# Minibinder mutations against a cytochrome b5 heme-binding domain

The target is a cytochrome b5 heme-binding domain-containing protein from Chytridiomycetes.

Target sequence: MSFGNIKPGEGPDLPPGDKVFTAAELAQYNGESEGKPIYLAVKGVVYDVTKSAQMYGPTGGYKNFAGKDASMALGKSSTKIEDCVGDYSTLSAEQLDVLNKWEAFFKKKYNILGTVARS

Starting binder sequence: QVIEKIRIYIDLIYDLYNKGQYKEAYKYRKIFKKFLKEQKKKNNDKKIKREIFEAEFLLEHPEFSQQ

Backbone model:
Amino acid sequence: MSFGNIKPGEGPDLPPGDKVFTAAELAQYNGESEGKPIYLAVKGVVYDVTKSAQMYGPTGGYKNFAGKDASMALGKSSTKIEDCVGDYSTLSAEQLDVLNKWEAFFKKKYNILGTVARS
Amino acid sequence: QVIEKIRIYIDLIYDLYNKGQYKEAYKYRKIFKKFLKEQKKKNNDKKIKREIFEAEFLLEHPEFSQQ
């Protein structure tokens, strides 16, 4: 799968942030709060996905990712809320390859705000 | 064959988008979404279902949703 043709004007427009989010803090940015941005994490990195609210907002098909670390879900090609966890250690090699391709996609498309605190 | 057709559609749509041909990209996005819905109903193969999920997830990004 090729994601390689993102134009410069559509990608990140800020340098990566260095904020450390708790899971509870990240959850506040789940698209359910009017006026707040929408965030999600991939492999522990927090992305601002607000420009894609049609996908990740409360009526979107991917709303379960909002405010969560979607790493295992992305690797499994799943939108199940129970798969929206940051621990992706159980993914097969093929599933990890899928996750890494999505990580590269998010890095090319969205501003990075920081990371999720380890527990 | 199904997987190859999925890849051809994705490459076509992104090429049109990158050339600024947004109306044409939107046209093929609609055709491709219909094709994916049809393949979802026909196919239970895990690899094909994964490719469909990835294609649908990619296409929901807003490059083609406004205008």

All structures and binding outcomes here are computed predictions, not laboratory measurements.

## Round 1: Arg50 to Leu, Phe53 to His

Q: How should these binder mutations affect target engagement, compared with the starting design, our first parent?

A: Engagement is predicted to weaken, so the parent stays. In helix 3, Arg50 forms a salt bridge with target Glu94, and Phe53 rests against target Tyr62 and Ser77 to Thr79. Losing the charge or the hydrophobic ring could matter, but the variant has no reliable pose to inspect.

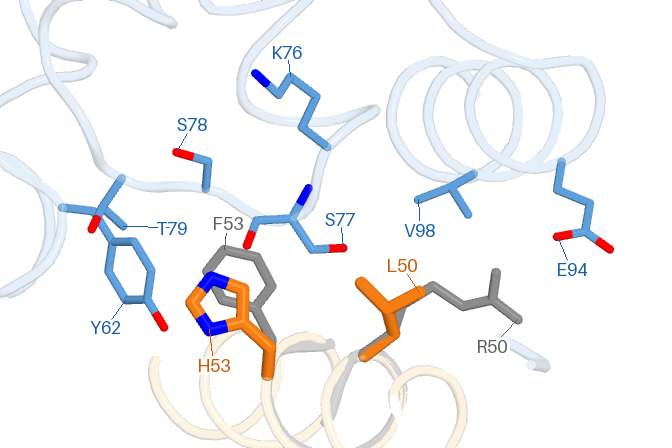
Phe53 to His and Arg50 to Leu, overlaid on the parent's pose near target Tyr62, Ser77 and Glu94, with old side chains gray, new ones orange and target residues blue. Each close-up shows one of several predicted models, with close polar atoms joined by dashes; a bond that most other predictions lack is treated as absent in the text.

## Round 2: Phe57 to Tyr, Glu63 to Tyr

Q: Is this variant a weaker or stronger partner?

A: Neither, the model suggests, and the parent stays. Phe57, in helix 3, fills a hydrophobic target pocket. Tyrosine hydrogen-bonds to target Tyr56 but loses Phe65, Leu74 and Phe106 as the pose shifts. Replacing loop residue Glu63 removes both a salt bridge to target Lys109 and a likely repulsion from target Glu10. Gains and losses may cancel.

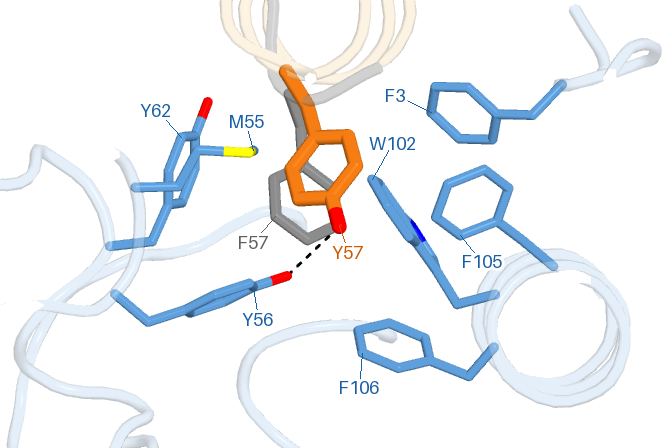
Phe57 to Tyr among target Met55, Tyr56, Tyr62 and Trp102.

## Round 3: Glu54 to Gln, Glu60 to Asp

Q: Should I expect these mutations to leave binding intact or change it?

A: Expect a change for the better; this becomes the parent. Both sit in helix 3. Gln54 keeps target Met1 and Trp102 and adds Val98, nonpolar surroundings that may suit a neutral amide. The shorter Asp60 stays against target Met55 and Tyr62, gaining a hydrogen bond to the latter. Either could be responsible.

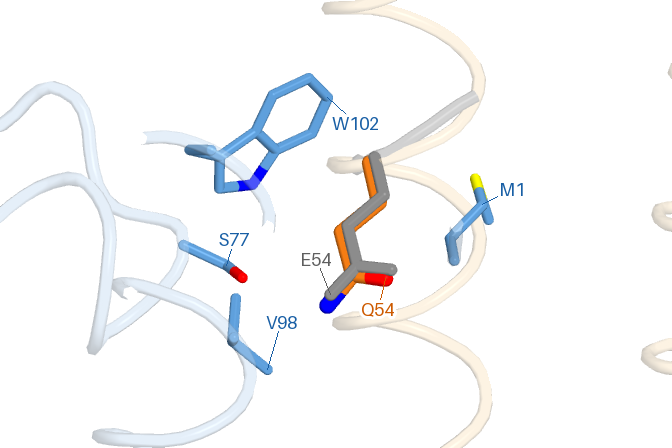
Glu54 to Gln beside target Met1, Val98 and Trp102.

## Round 4: Gln66 to Asn

Q: Can this variant out-bind the parent?

A: No, the prediction is a tie, and the parent stays. Neither amide makes lasting target contact from the binder's tail.

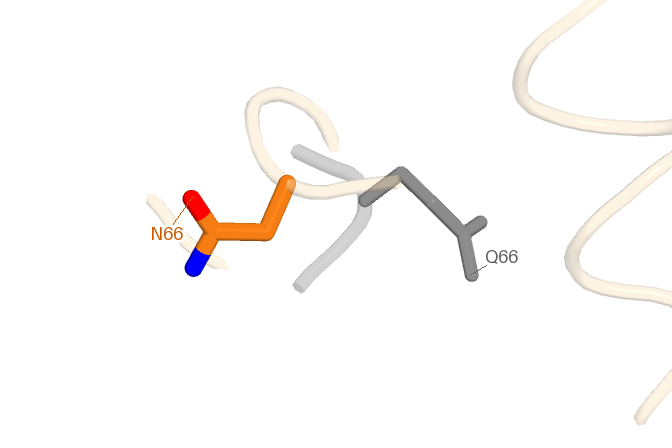
Gln66 to Asn, with no target residue close enough to draw.

## Round 5: Phe64 to Leu, Gln66 to Asn

Q: Is this a stronger or weaker binder than the parent?

A: It is modelled as about on par, so neither mutation is kept. Both tail positions remain free of steady contact. Elsewhere, binder Ile10 and Tyr14 meet target Ile6, without evident benefit.

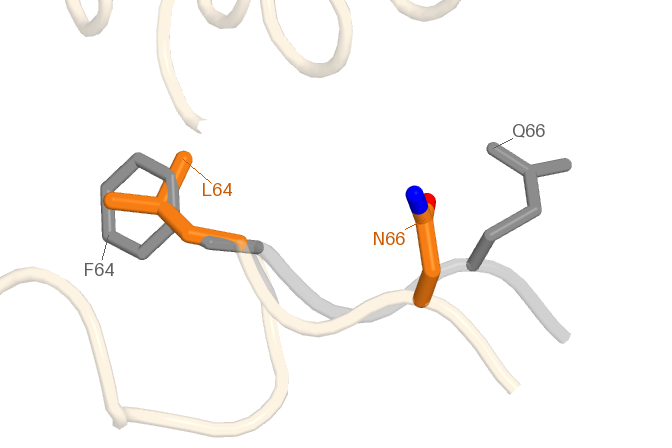
Phe64 to Leu and Gln66 to Asn, with no target residue nearby.

## Round 6: Gln39 to Leu, Phe57 to Met

Q: How would you rate these mutations for binding?

A: Beneficial, by prediction, and both carry forward. Position 39, in helix 2, has no steady target contact either way. Met57 gives up target Phe106 but keeps Met55, Tyr56, Tyr62, Phe65, Leu74 and Trp102, plus the backbone hydrogen bond to Tyr62. Its flexible chain may fit better, though this round cannot separate the mutations.

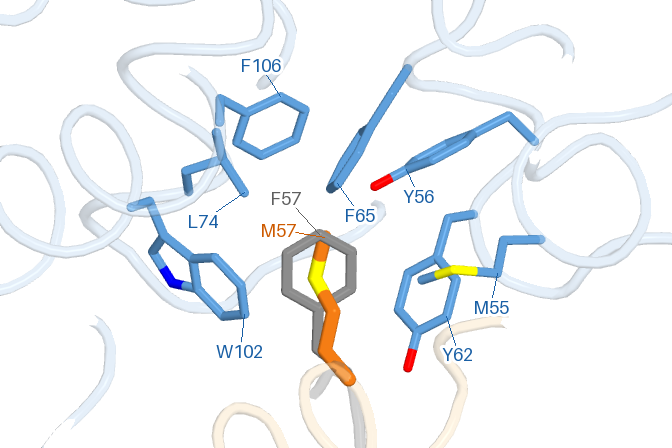
Phe57 to Met among target Tyr56, Phe65, Leu74 and Trp102.

## Round 7: Arg50 to Glu

Q: What consequence do you predict for target engagement?

A: Much weaker engagement is predicted; the parent stays. Arg50 lies against target Ser77 here, while the variant finds no dependable pose. Placing a negative charge near target Glu94, arginine's earlier partner, plausibly causes repulsion.

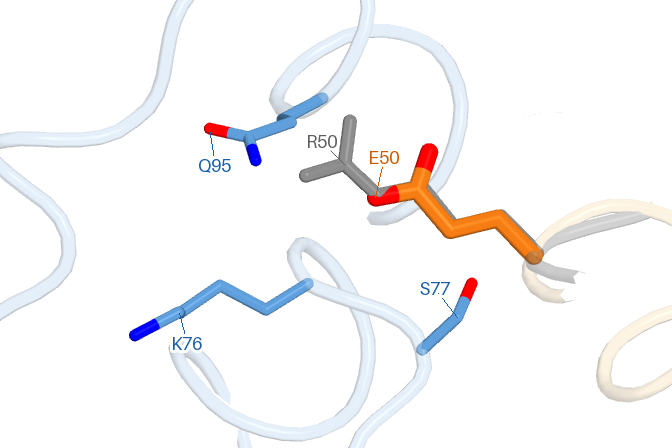
Arg50 to Glu, overlaid on the parent's pose near target Lys76, Ser77 and Gln95.

## Round 8: Ile8 to Tyr, Gln66 to Asn

Q: Does this make a weaker or stronger partner?

A: Stronger, according to the model, and it becomes the parent. Neither position holds a target contact before or after, but binder Tyr14 now meets target Gly4, and binder Tyr17 packs against target Glu10. Asn66 alone was neutral earlier, hinting at an indirect effect of Tyr8 in helix 1.

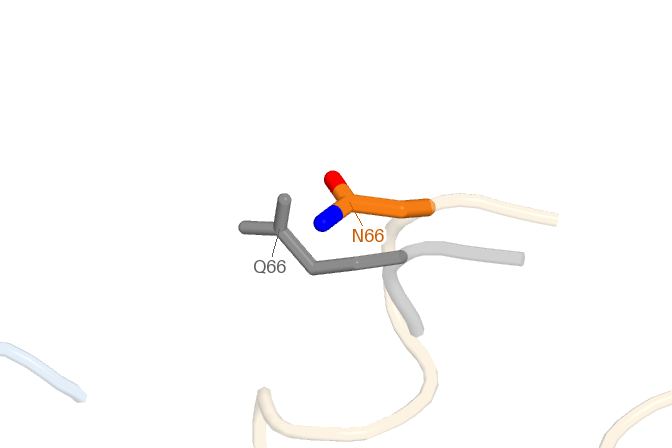
Gln66 to Asn, with no target residue in range.

## Round 9: Asp11 to Glu, Glu56 to Asp

Q: Should I expect binding to hold steady or change?

A: It is predicted to improve, and both mutations are kept. In helix 1, Asp11 hydrogen-bonds to target Ser2, whereas the longer Glu11 lies against target Met1 and Ile6. Position 56, in helix 3, only grazes target Tyr62 either way. Binder Ile10 and Tyr14 gain target Ile6, and Tyr14 trades Gly4 for Pro8, while binder Tyr17 loses some packing. This rearrangement may explain the gain.

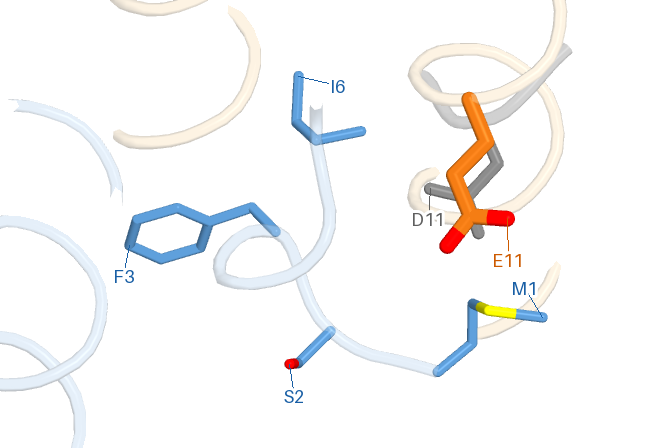
Asp11 to Glu beside target Met1, Ser2 and Ile6.

## Round 10: Tyr17 to Thr

Q: Can this variant bind better than the parent?

A: No, it is predicted to fall far short and is dropped. From helix 1, Tyr17 covers target Gly9 and hydrogen-bonds to target Glu10. Threonine is probably too short to do so, and no trustworthy pose emerges.

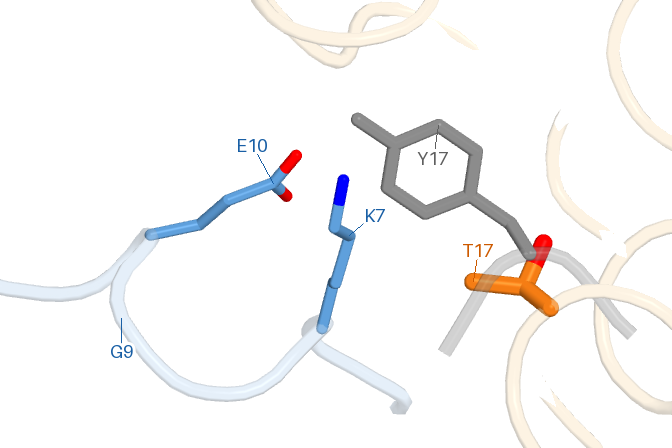
Tyr17 to Thr near target Lys7, Gly9 and Glu10.

## Round 11: Met57 to Phe

Q: Is this binder stronger or weaker than the parent?

A: Much weaker in the model, so Met57 stays. Phenylalanine regains target Phe106 but loses Phe65. That small exchange hardly explains so large a drop, but this single mutation supports a preference for methionine in this parent.

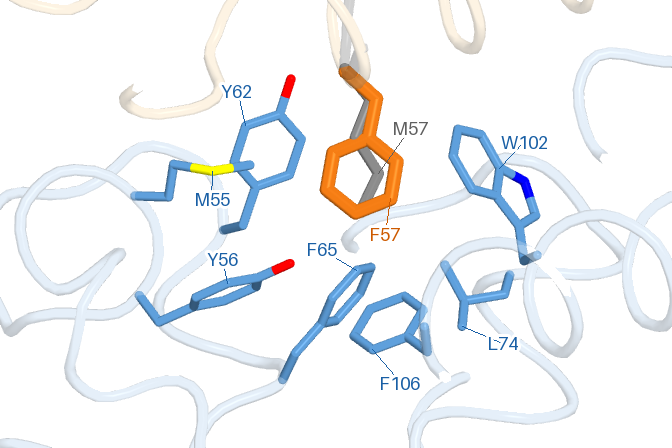
Met57 to Phe among target Phe65, Trp102 and Phe106.

## Round 12: Asn18 to Gln, Phe53 to Asn

Q: How do these mutations rate for binding?

A: Very harmful, the prediction says, and both are discarded. Asn18, in helix 1, hydrogen-bonds to the backbone of target Lys7, which a longer amide might miss. Asn53 lacks the ring that covers target Tyr62 and Ser77 to Thr79. With no convincing pose, both explanations remain inferences.

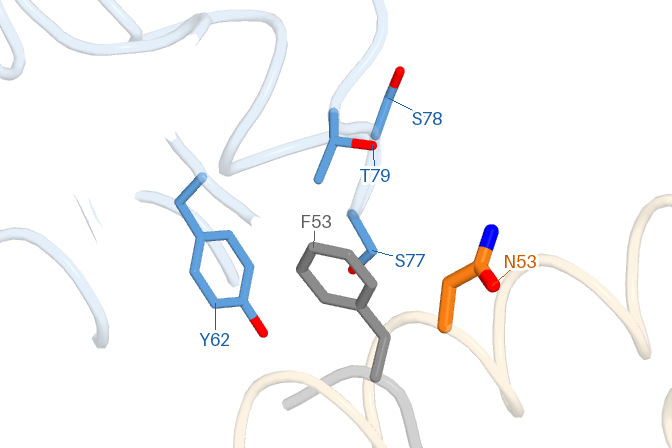
Phe53 to Asn near target Tyr62, Ser77, Ser78 and Thr79.

## Round 13: Arg50 to Trp, Leu58 to Ile

Q: What should happen to target engagement?

A: It is computed to weaken sharply; the parent stays. Arg50 touches target Val98 here, while Trp50 meets Ser77, Glu94 and Gln95 but cannot form a salt bridge. Ile58, in helix 3, retains leucine's target partners Phe3, Trp102 and Phe105. Binder Glu11, Tyr17 and Glu63 lose contacts, so added bulk or altered branching may unsettle the fit.

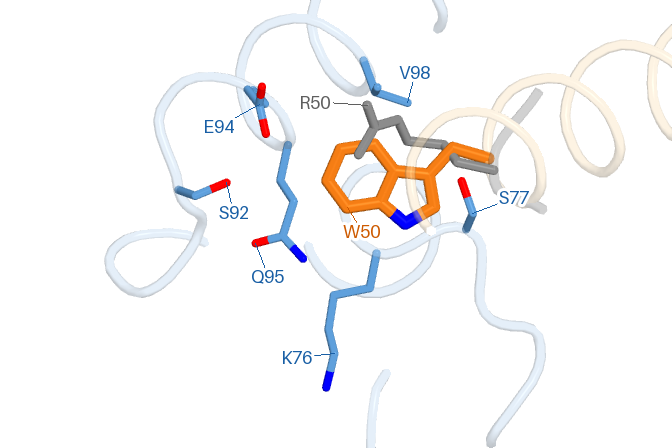
Arg50 to Trp near target Ser77, Glu94, Gln95 and Val98.

## Round 14: Tyr14 to Arg, Phe53 to Leu

Q: Is the resulting partner weaker or stronger?

A: Far weaker, as modelled, and it is set aside. Tyr14 lies on target Ile6 and Pro8, a nonpolar surface that probably suits arginine poorly. Leu53 remains hydrophobic but lacks the flat ring that meets target Tyr62. The pose is too uncertain to apportion blame.

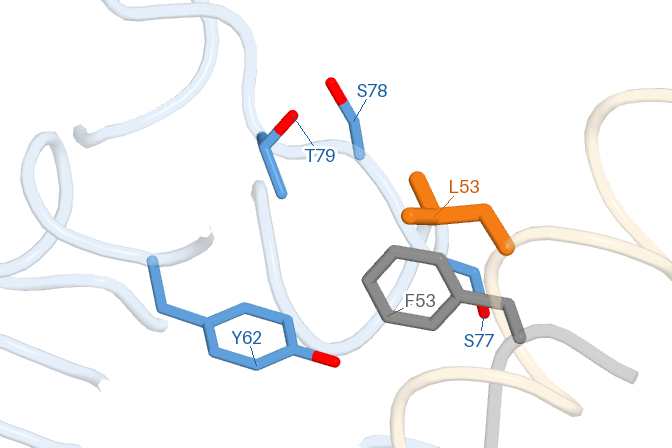
Phe53 to Leu beside target Tyr62 and Ser77 to Thr79.

## Round 15: Ile10 to Thr

Q: Should I expect this mutation to alter binding?

A: Yes, for the better by prediction, and it is kept. In helix 1, Ile10 presses against target Ile6, which the smaller, more polar threonine only brushes. The contacts do not explain the gain.

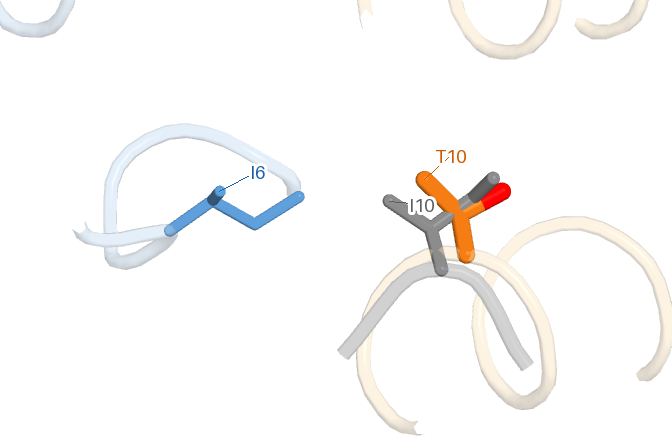
Ile10 to Thr beside target Ile6.

## Round 16: Leu59 to Val, Phe64 to Leu

Q: Can this variant outdo the parent?

A: No, its predicted binding is far worse, and the parent stays. Neither position steadily touches the target. Despite some new contacts, binder Glu11, Tyr17 and Gln54 lose target Ile6, Gly9 and Val98, respectively. Leu64 was tolerated earlier, so valine, a poorer helix former, may be disturbing helix 3.

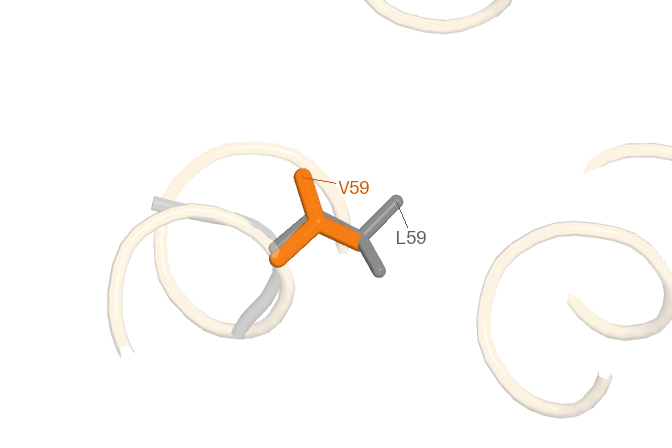
Leu59 to Val, with no target residue close enough to show.

## What this target wants from a binder

The best design comes from round 15, with a confidently modelled interface and far better predicted binding than the start. It carries Tyr8, Thr10, Glu11, Leu39, Gln54, Asp56, Met57, Asp60 and Asn66.

Final binder sequence: QVIEKIRYYTELIYDLYNKGQYKEAYKYRKIFKKFLKELKKKNNDKKIKREIFQADMLLDHPEFSNQ

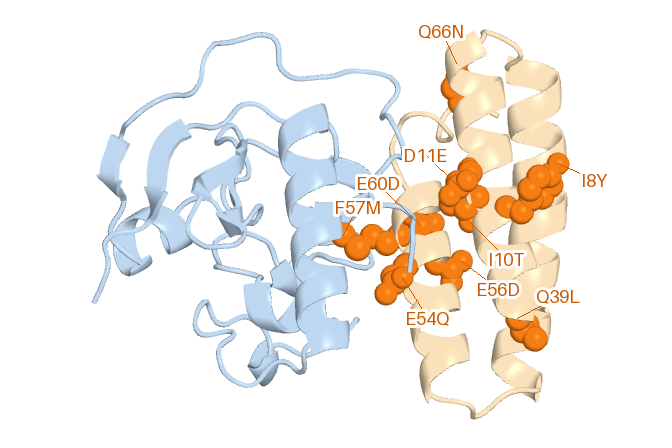
The final complex, with the target pale blue, the binder pale orange and side chains that differ from the start as orange spheres.

On binder helix 3, the predictions favor flexible, hydrophobic Met57 in the target pocket and positive Arg50 near target Glu94. They also favor retaining aromatic Phe53 against target Tyr62, though it was never mutated alone, and the pairing of neutral Gln54 with short Asp60. Leu58 covers target Phe3, Trp102 and Phe105, while the following loop places His61 at target Tyr110 and Glu63 at target Lys109.

On helix 1, the predictions favor small Thr10 and aromatic Tyr17, with Glu11, Tyr14 and Asn18 lining the target loop from Ile6 to Pro8.

They argue against a negative charge at binder position 50, shortening Tyr17 or restoring Phe57. Replacing Phe53, Tyr14, Asn18, Leu58 or Leu59 also looks risky, although that evidence comes only from paired mutations.